A binder for this site had to suit several kinds of chemistry at once. The target, a DinB-like domain-containing protein from Bacteroidota, presented helices bearing leucines, histidines and charged side chains, bordered by loops rich in hydroxyl groups and backbone hydrogen-bond partners. Every structure and outcome described here came from computation, and no affinity was measured.

Target sequence: MQYSIKYIKKTRELFLNLINELSIEQLNKIPEGFNNNIIWNFGHIVVGTQLLAYVRTGVKPDLNVQFREKFQSGSKPESFISQEEINMLKEQLISTISQIEEDEKNHVFANMIPCSTNTYGYEMKTFDEVLTCIQSHESLHYGYARAQKKLLAPNP

Starting sequence of the 84-residue minibinder: SFSYADIKALSPDELKLFRVMMKAAREAKEKREADPDYDDADGLGADPELSKEIRALGKKLSVAQQRKVYRVFNARVVALGLDQ

Computed backbone of the complex, before any changes:
């Protein structure tokens, strides 16, 4: 268990550093060849992890996930993401993985419903498998964000 | 077969939620087939209107009812290969 959470936390730290290096204009820019931007990929791991861990598993199917419509799968950037919204996402980046870690220690996920995602296609029957999926998925989106950064104009 | 029995056991409101979730899953698969860069890792990605409808229908149900629907939905998605 600790291995996946350890890597998720590290990936989130790296992503936070990337976000902090860029201007709000760079974060919102959709680079040539992409259908989304760096801030979308950042928001997507914050939102998507909560949806998978709590909603899709049926552990908390009524969880209210802030920013869901803006960053869930199938969404795309449709509005400029404000500095206030970015700051809230940064706070949630930390708090949501801490909450998952606490809930895992308290056996909250013990009664999860087996589920799968269409990205990987494996049915996950234990929360360890869900955490492995989250680890892989967050690294994927961090990789997208790094690729997008390479297509941006240099910092002013 | 066992999926049909589970579906038949759903109440009318549970069945409404199940059907919209299945529509969302089928649409997501169609999008992935049309665009190899489509990302749907949370498994609930769909048209924003379907997402809103799923939440609205879910609010009419207890947590226990929602879990029942998710169990049937997840099993059906796997059986139909919609996660592939």
């Amino acid at each position: 268990m600790q291995y996946s959470i350890k890597y998720i936390k590290k990936t989130r730290e790296l992503f936070l550093n990337l976000i902090n290096e860029l201007s709000i204009e760079q974060l919102n820019k959709i680079p040539e060849g992409f259908n989304n931007n760096i801030i979308w990929n950042f928001g997507h791991i914050v939102v998507g992890t909560q949806l998978l861990a709590y909603v899709r598993t049926g552990v908390k199917p009524d969880l209210n996930v802030q920013f869901r419509e803006k960053f869930q799968s199938g969404s795309k950037p449709e509005s400029f993401i404000s500095q206030e919204e970015i700051n809230m996402l940064k706070e949630q980046l930390i708090s949501t993985i801490s909450q998952i870690e606490e809930d895992e220690k308290n056996h909250v996920f013990a009664n999860m419903i087996p589920c799968s995602t269409n990205t990987y296609g494996y049915e996950m029957k234990t929360f360890d498998e869900v955490l492995t999926c989250i680890q892989s998925h967050e690294s994927l989106h961090y990789g997208y964000a790094r690729a997008q950064k390479k297509l941006l104009a240099p910092n002013p | 077969s066992f999926s049909y029995a589970d579906i038949k056991a759903l109440s009318p409101d549970e069945l409404k939620l199940f059907r919209v979730m299945m529509k969302a899953a089928r649409e997501a698969k169609e999008k992935r087939e049309a665009d190899p860069d489509y990302d749907d890792a949370d498994g609930l990605g769909a048209d924003p209107e379907l997402s809103k409808e799923i939440r609205a229908l879910g609010k009419k149900l207890s947590v226990a009812q929602q879990r029942k629907v998710y169990r049937v939905f997840n099993a059906r998605v796997v059986a139909l290969g919609l996660d592939q």

The binder met the target mainly through the loop around its position 41, helices 3 and 4, and its C-terminal tail. Each mutant was made from, and compared with, the best design so far, called the reference. At first this was the starting design.

The first replacement, D83->K, was in the binder's tail, where the aspartate hydrogen-bonded to target S116 and lay against target G121. Predicted binding was reduced. The lysine settled against target N118 instead, and neighboring binder Q84 lost its hydrogen bond to the backbone of target G121. A long, positive side chain probably could not take over from a short hydrogen-bond acceptor in holding the tail in place.

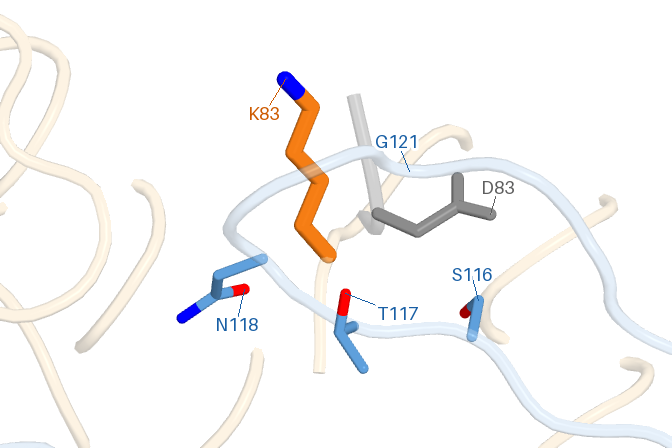
D83->K near target S116, T117, N118 and G121, with the old side chain in gray, the new one in orange and target residues in blue. The close-ups each come from a single predicted structure, whose polar contacts are dashed; the discussion ignores those that don't recur across predictions.

D42->G removed a side chain from the binder's central loop, where the aspartate rested on target S73 and hydrogen-bonded to it. Computed binding stayed about level, and the reference was kept. The glycine only grazed target G48 and S73. The lost bond apparently contributed little, as can happen when water offers a polar group an equally good partner.

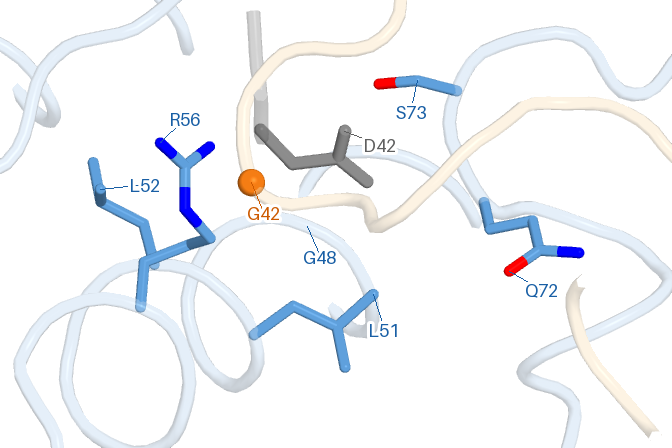
D42->G with target G48, L51, L52, R56, Q72 and S73.

One mutant combined A28->P in helix 2 with A41->T in the central loop. Binder A28 had no lasting contact with the target, while A41 formed a backbone hydrogen bond to target T119. The pair ranked far worse. The threonine kept that bond and the proline made no lasting contact, so the contacts did not explain the drop. Proline may have distorted the helix, but the two effects were not separated.

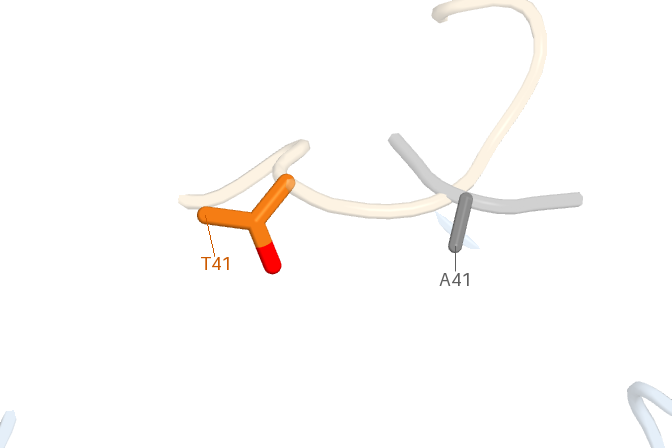
A41->T, with the earlier binder laid onto the new pose and no target residue near enough to draw.

A41->S added a hydroxyl to the same alanine, whose link to target T119 ran through its backbone. Predicted binding was essentially unchanged, and the alanine stayed. The serine hydrogen-bonded to target H44 and H137, and its backbone bonded to target S73 as well as T119. These additions may only have repaid the cost of taking a hydroxyl out of water.

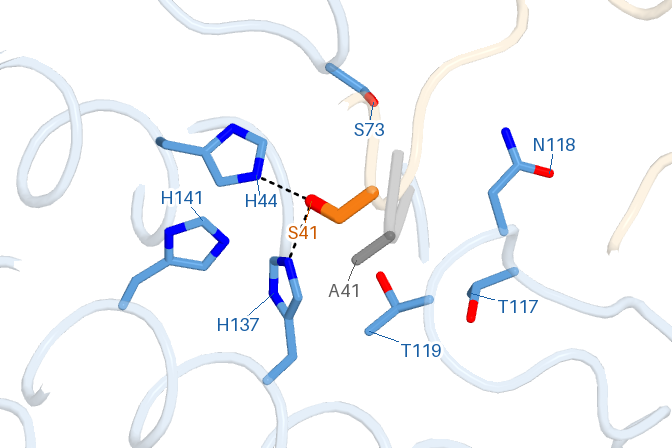
A41->S among target H44, S73, T119, H137 and H141.

D83->F put an aromatic ring in place of the tail aspartate that contacted target S116 and G121. By the model, this mutant was much less likely to bind. It had no reliable placement on the target, so its contacts could not be read. Together with the lysine result, this suggested that the position suited a small polar acceptor better than a bulky side chain.

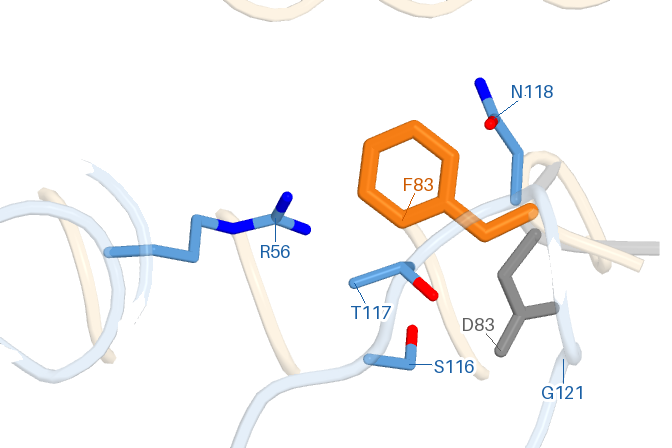
D83->F laid onto the earlier design's pose, near target R56, S116, N118 and G121.

R71->G and V78->P were made together in helix 4, where the arginine leaned on target I113 and the valine on target E123. Computed binding went down. The glycine scarcely reached I113, the proline had no steady partner, and binder Q84 lost its bond to target G121. New contacts from binder P48 and S51 to target E69 and R68, respectively, did not compensate. Both replacements tend to destabilize helices, so either could have been responsible.

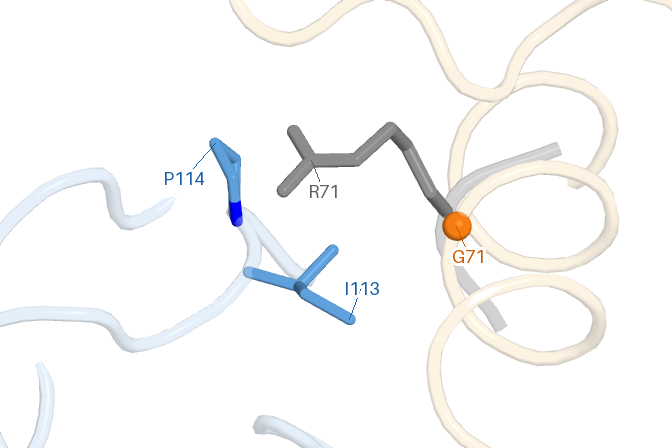
R71->G beside target I113 and P114.

A41->I gave the loop alanine, with its backbone bond to target T119, a larger, branched hydrocarbon side chain. This replacement was expected to enhance affinity, and the mutant became the reference. The isoleucine packed against target G48, L52, Y120 and H137, while its backbone bonded to target S73 and T119. Binder D39 gained hydrogen bonds to the same S73 and T119, and binder R32 bonded to the backbone of target N118, although binder N74 lost its bond to the backbone of target R56. The isoleucine probably filled a partly nonpolar hollow that alanine and serine were too small to occupy, steadying the surrounding loop.

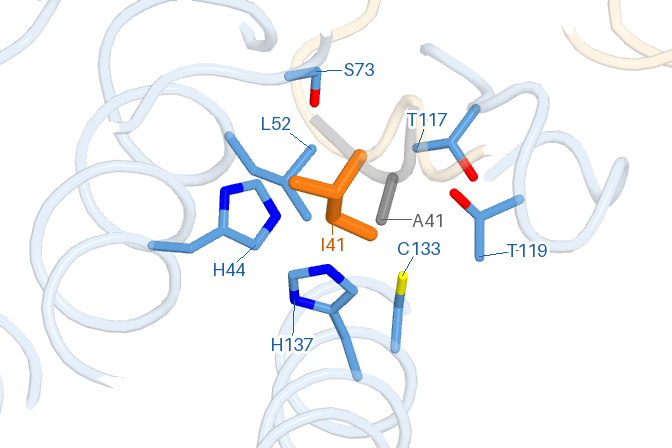
A41->I among target H44, L52, S73, T119, C133 and H137.

With I41 in place, A46->Q lengthened a binder loop residue that only brushed target S73. The mutant ranked worse. The glutamine reached target Q72, and binder D40 gained a backbone bond to target N118. However, binder D39 and D42 lost hydrogen bonds to target S73, and D42 slipped off target L51. Accommodating the longer side chain seemed to have shifted the loop.

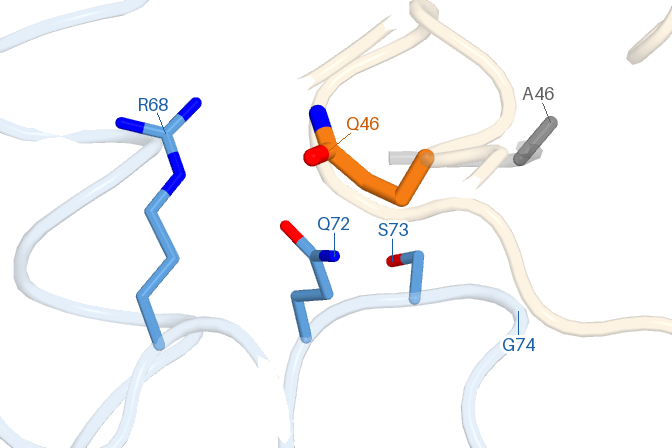
A46->Q near target R68, Q72, S73 and G74.

Y70->L exchanged a helix 4 ring that lay across target V55, R56, G58 and P61. There was little change in predicted binding, and the tyrosine was retained. The leucine packed against target I113 instead, and binder D39 lost its backbone bond to target S73. One nonpolar contact may have stood in for another, suggesting that the ring was dispensable.

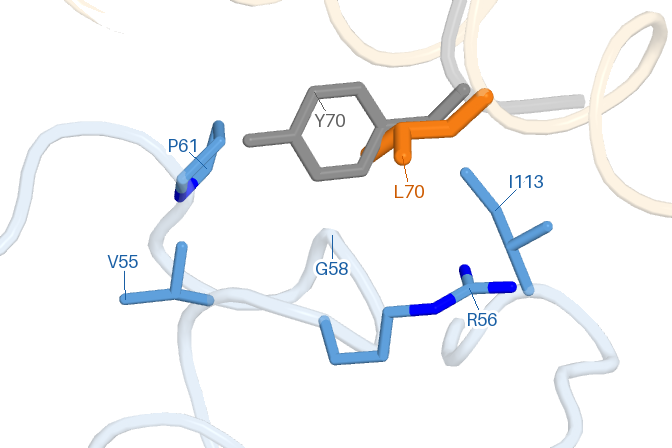
Y70->L with target V55, R56, G58, P61 and I113.

At the binder's C-terminus, Q84->E turned an amide into a carboxylate. The glutamine had hydrogen-bonded to the backbone of target G121. The replacement was expected to reduce affinity. The glutamate found no stable partner, and the backbone bond from binder D39 to target S73 also disappeared. Glutamate lacks the side-chain hydrogen-bond donor of glutamine, which may have been what engaged G121.

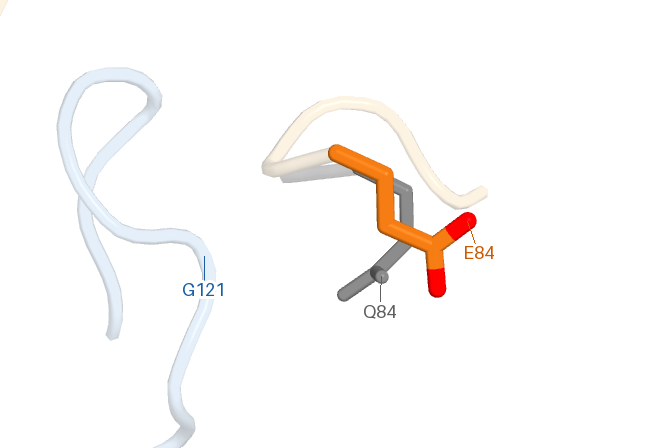
Q84->E beside target G121.

D40->T altered the loop residue just before I41. The aspartate rested on and hydrogen-bonded to target N118, and its backbone bonded to target T119. The model judged the mutant less likely to bind. The threonine still touched N118 but made neither bond. Elsewhere, binder N74 regained its bond to target R56, and binder K52 left target E69. A side chain that branches close to the backbone may have fitted the loop's hydrogen-bonding geometry less well.

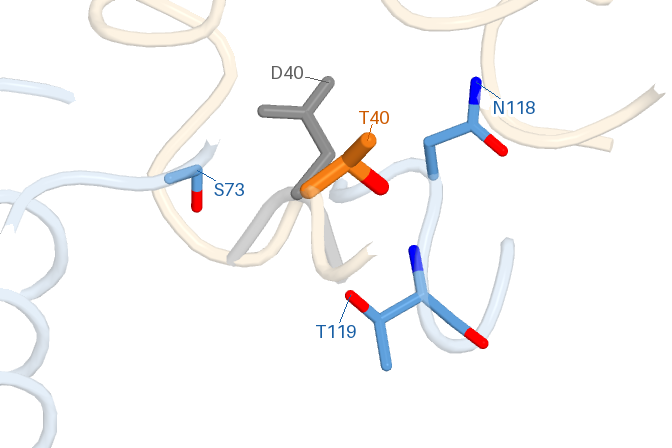
D40->T near target S73, N118 and T119.

G45->L was paired with N74->V. The loop glycine lightly touched target Q72, S73 and G74, while the helix 4 asparagine bonded to the backbone of target P114 and packed against P114 and C115. Computed binding fell sharply. The model could not settle on a placement for this mutant. Leucine might have crowded the loop, and valine could not supply the side-chain hydrogen bond, but neither was tested alone.

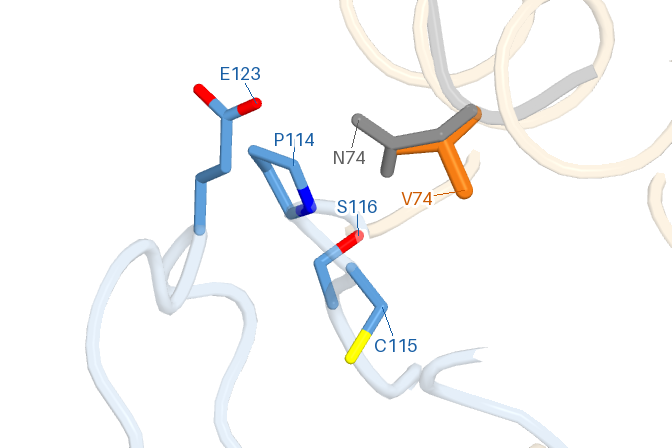
N74->V laid onto the earlier design's pose, near target P114, C115, S116 and E123.

Q66->Y and N74->F introduced rings into helix 4, replacing the glutamine that lay on target P61 and the asparagine that engaged target P114 and C115. Predicted binding was greatly reduced. Again, no dependable pose emerged. Both mutants lacking N74 had fared badly, which hinted that its bond to the target backbone mattered, though each carried another replacement.

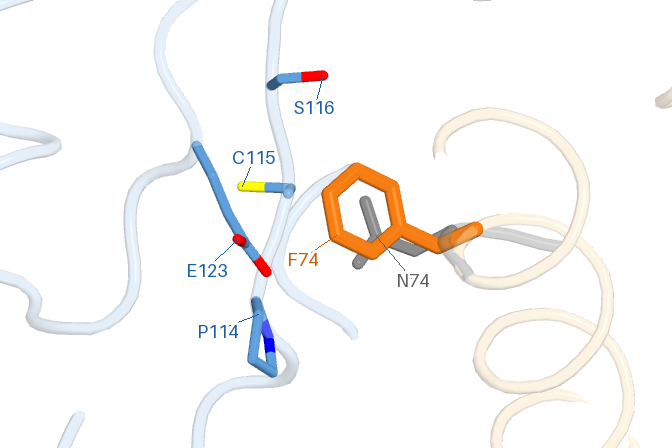
N74->F with target P114, C115, S116 and E123.

R32->K in helix 2 and Y38->F in the central loop were both conservative replacements. The arginine lay against target N118 and bonded to its backbone, and the tyrosine rested on target G74. Computed binding went up, and both were carried into the new reference. The lysine kept the packing without the bond, and the phenylalanine only skimmed target G74 and N118. Binder A28 now bonded through its backbone to N118, while binder D40 traded its earlier N118 bond for one to that residue's backbone and gained contact with target T117. Binder D39 stopped packing on target H141, as did binder Y70 on target P61. The gain may have come from a better seating against the target's T117–T119 loop, and could not be assigned to either replacement.

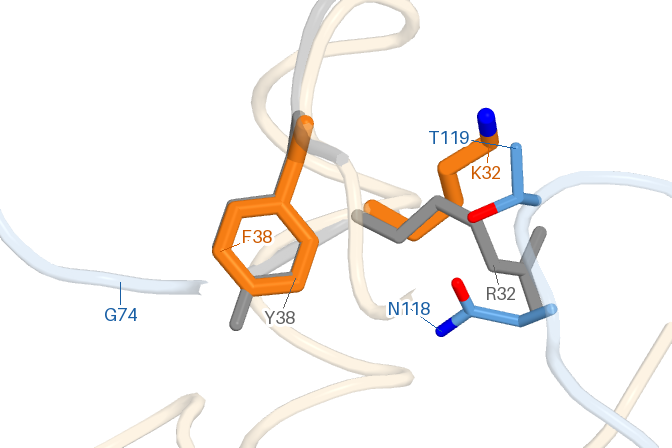
R32->K and Y38->F near target G74, N118 and T119.

R71->K kept the positive charge of the helix 4 residue that leaned on target I113. The mutant ranked about the same and was not adopted. The lysine made the same contact, probably because either side chain could lay its hydrocarbon stem against the isoleucine.

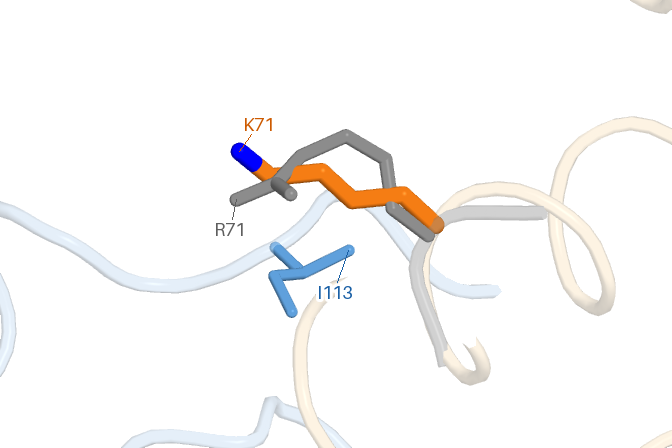
R71->K beside target I113.

A46->L and L82->Y enlarged two binder loop residues at the edge of the interface. The alanine had faint contact with target S73 and G74, and the leucine with target N118. The combination was expected to reduce affinity substantially. Both new side chains remained just as marginal, and binder R67 stopped packing against target G58. These small shifts did not account for so large a drop.

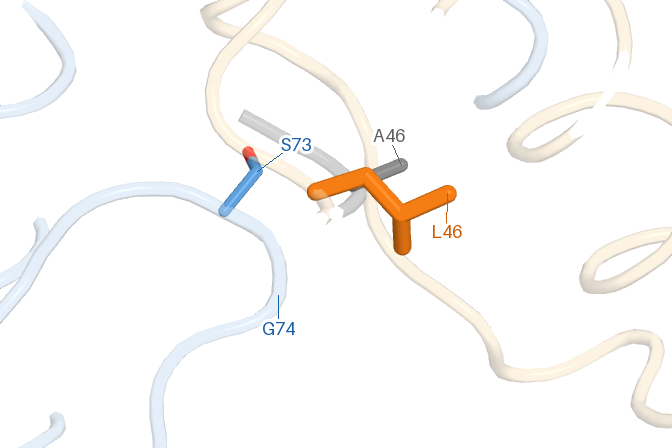
A46->L near target S73 and G74.

D13->A removed a charge from a helix 2 position with no sustained target contact. Predicted binding hardly moved, and the reference stood. The alanine likewise stayed clear of the target, consistent with a position outside the interface, although binder R67 lost its packing against target G58.

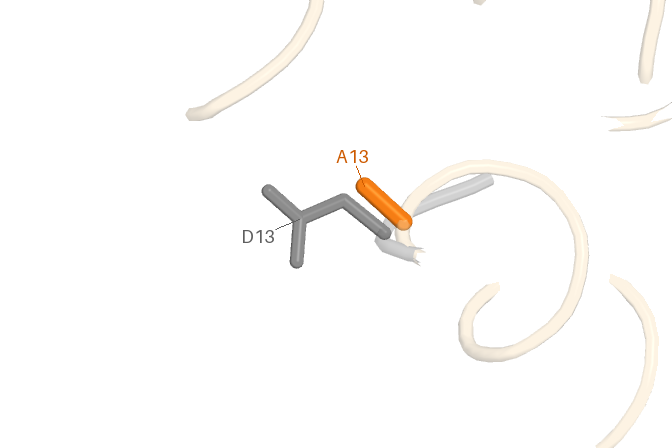
D13->A, with no target residue near enough to draw.

The best design overall carried A41->I, R32->K and Y38->F. It ranked far better than the start, and its interface was predicted with confidence.

Final sequence: SFSYADIKALSPDELKLFRVMMKAAREAKEKKEADPDFDDIDGLGADPELSKEIRALGKKLSVAQQRKVYRVFNARVVALGLDQ

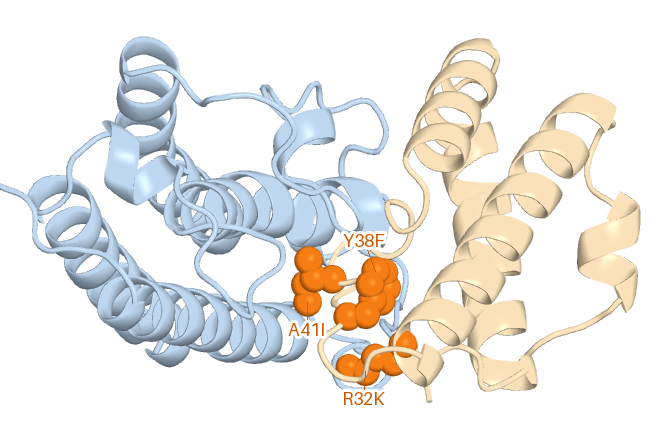
The whole final complex, with the target in pale blue, the binder in pale orange and the side chains that differ from the start as orange spheres.

The predictions favored a branched nonpolar side chain at binder position 41, set against target G48, L52 and H137, within a polar loop. In that loop, aspartate was preferred to threonine at position 40, beside target N118 and T119. Binder D39, never varied, hydrogen-bonded to target H44, T119, H137 and H141. K32 and F38 were favored as a pair. In the tail, the model preferred a short acceptor, D83, for target S116 and an amide, Q84, for the backbone of target G121. N74 appeared worth keeping against target P114, on less direct evidence. Binder R55, salt-bridged to target E69, and R67, bonded to the backbone of target G58 and N111, also carried the interface but went untested.

There was latitude for glycine at binder position 42, leucine at 70, lysine at 71 and alanine at 13. The predictions weighed against lysine or phenylalanine at 83, glutamate at 84 and glutamine at 46. From paired replacements only, they also cautioned against proline or glycine in the helices, nonpolar residues at 74, and added bulk at the loop positions that merely skirted the target.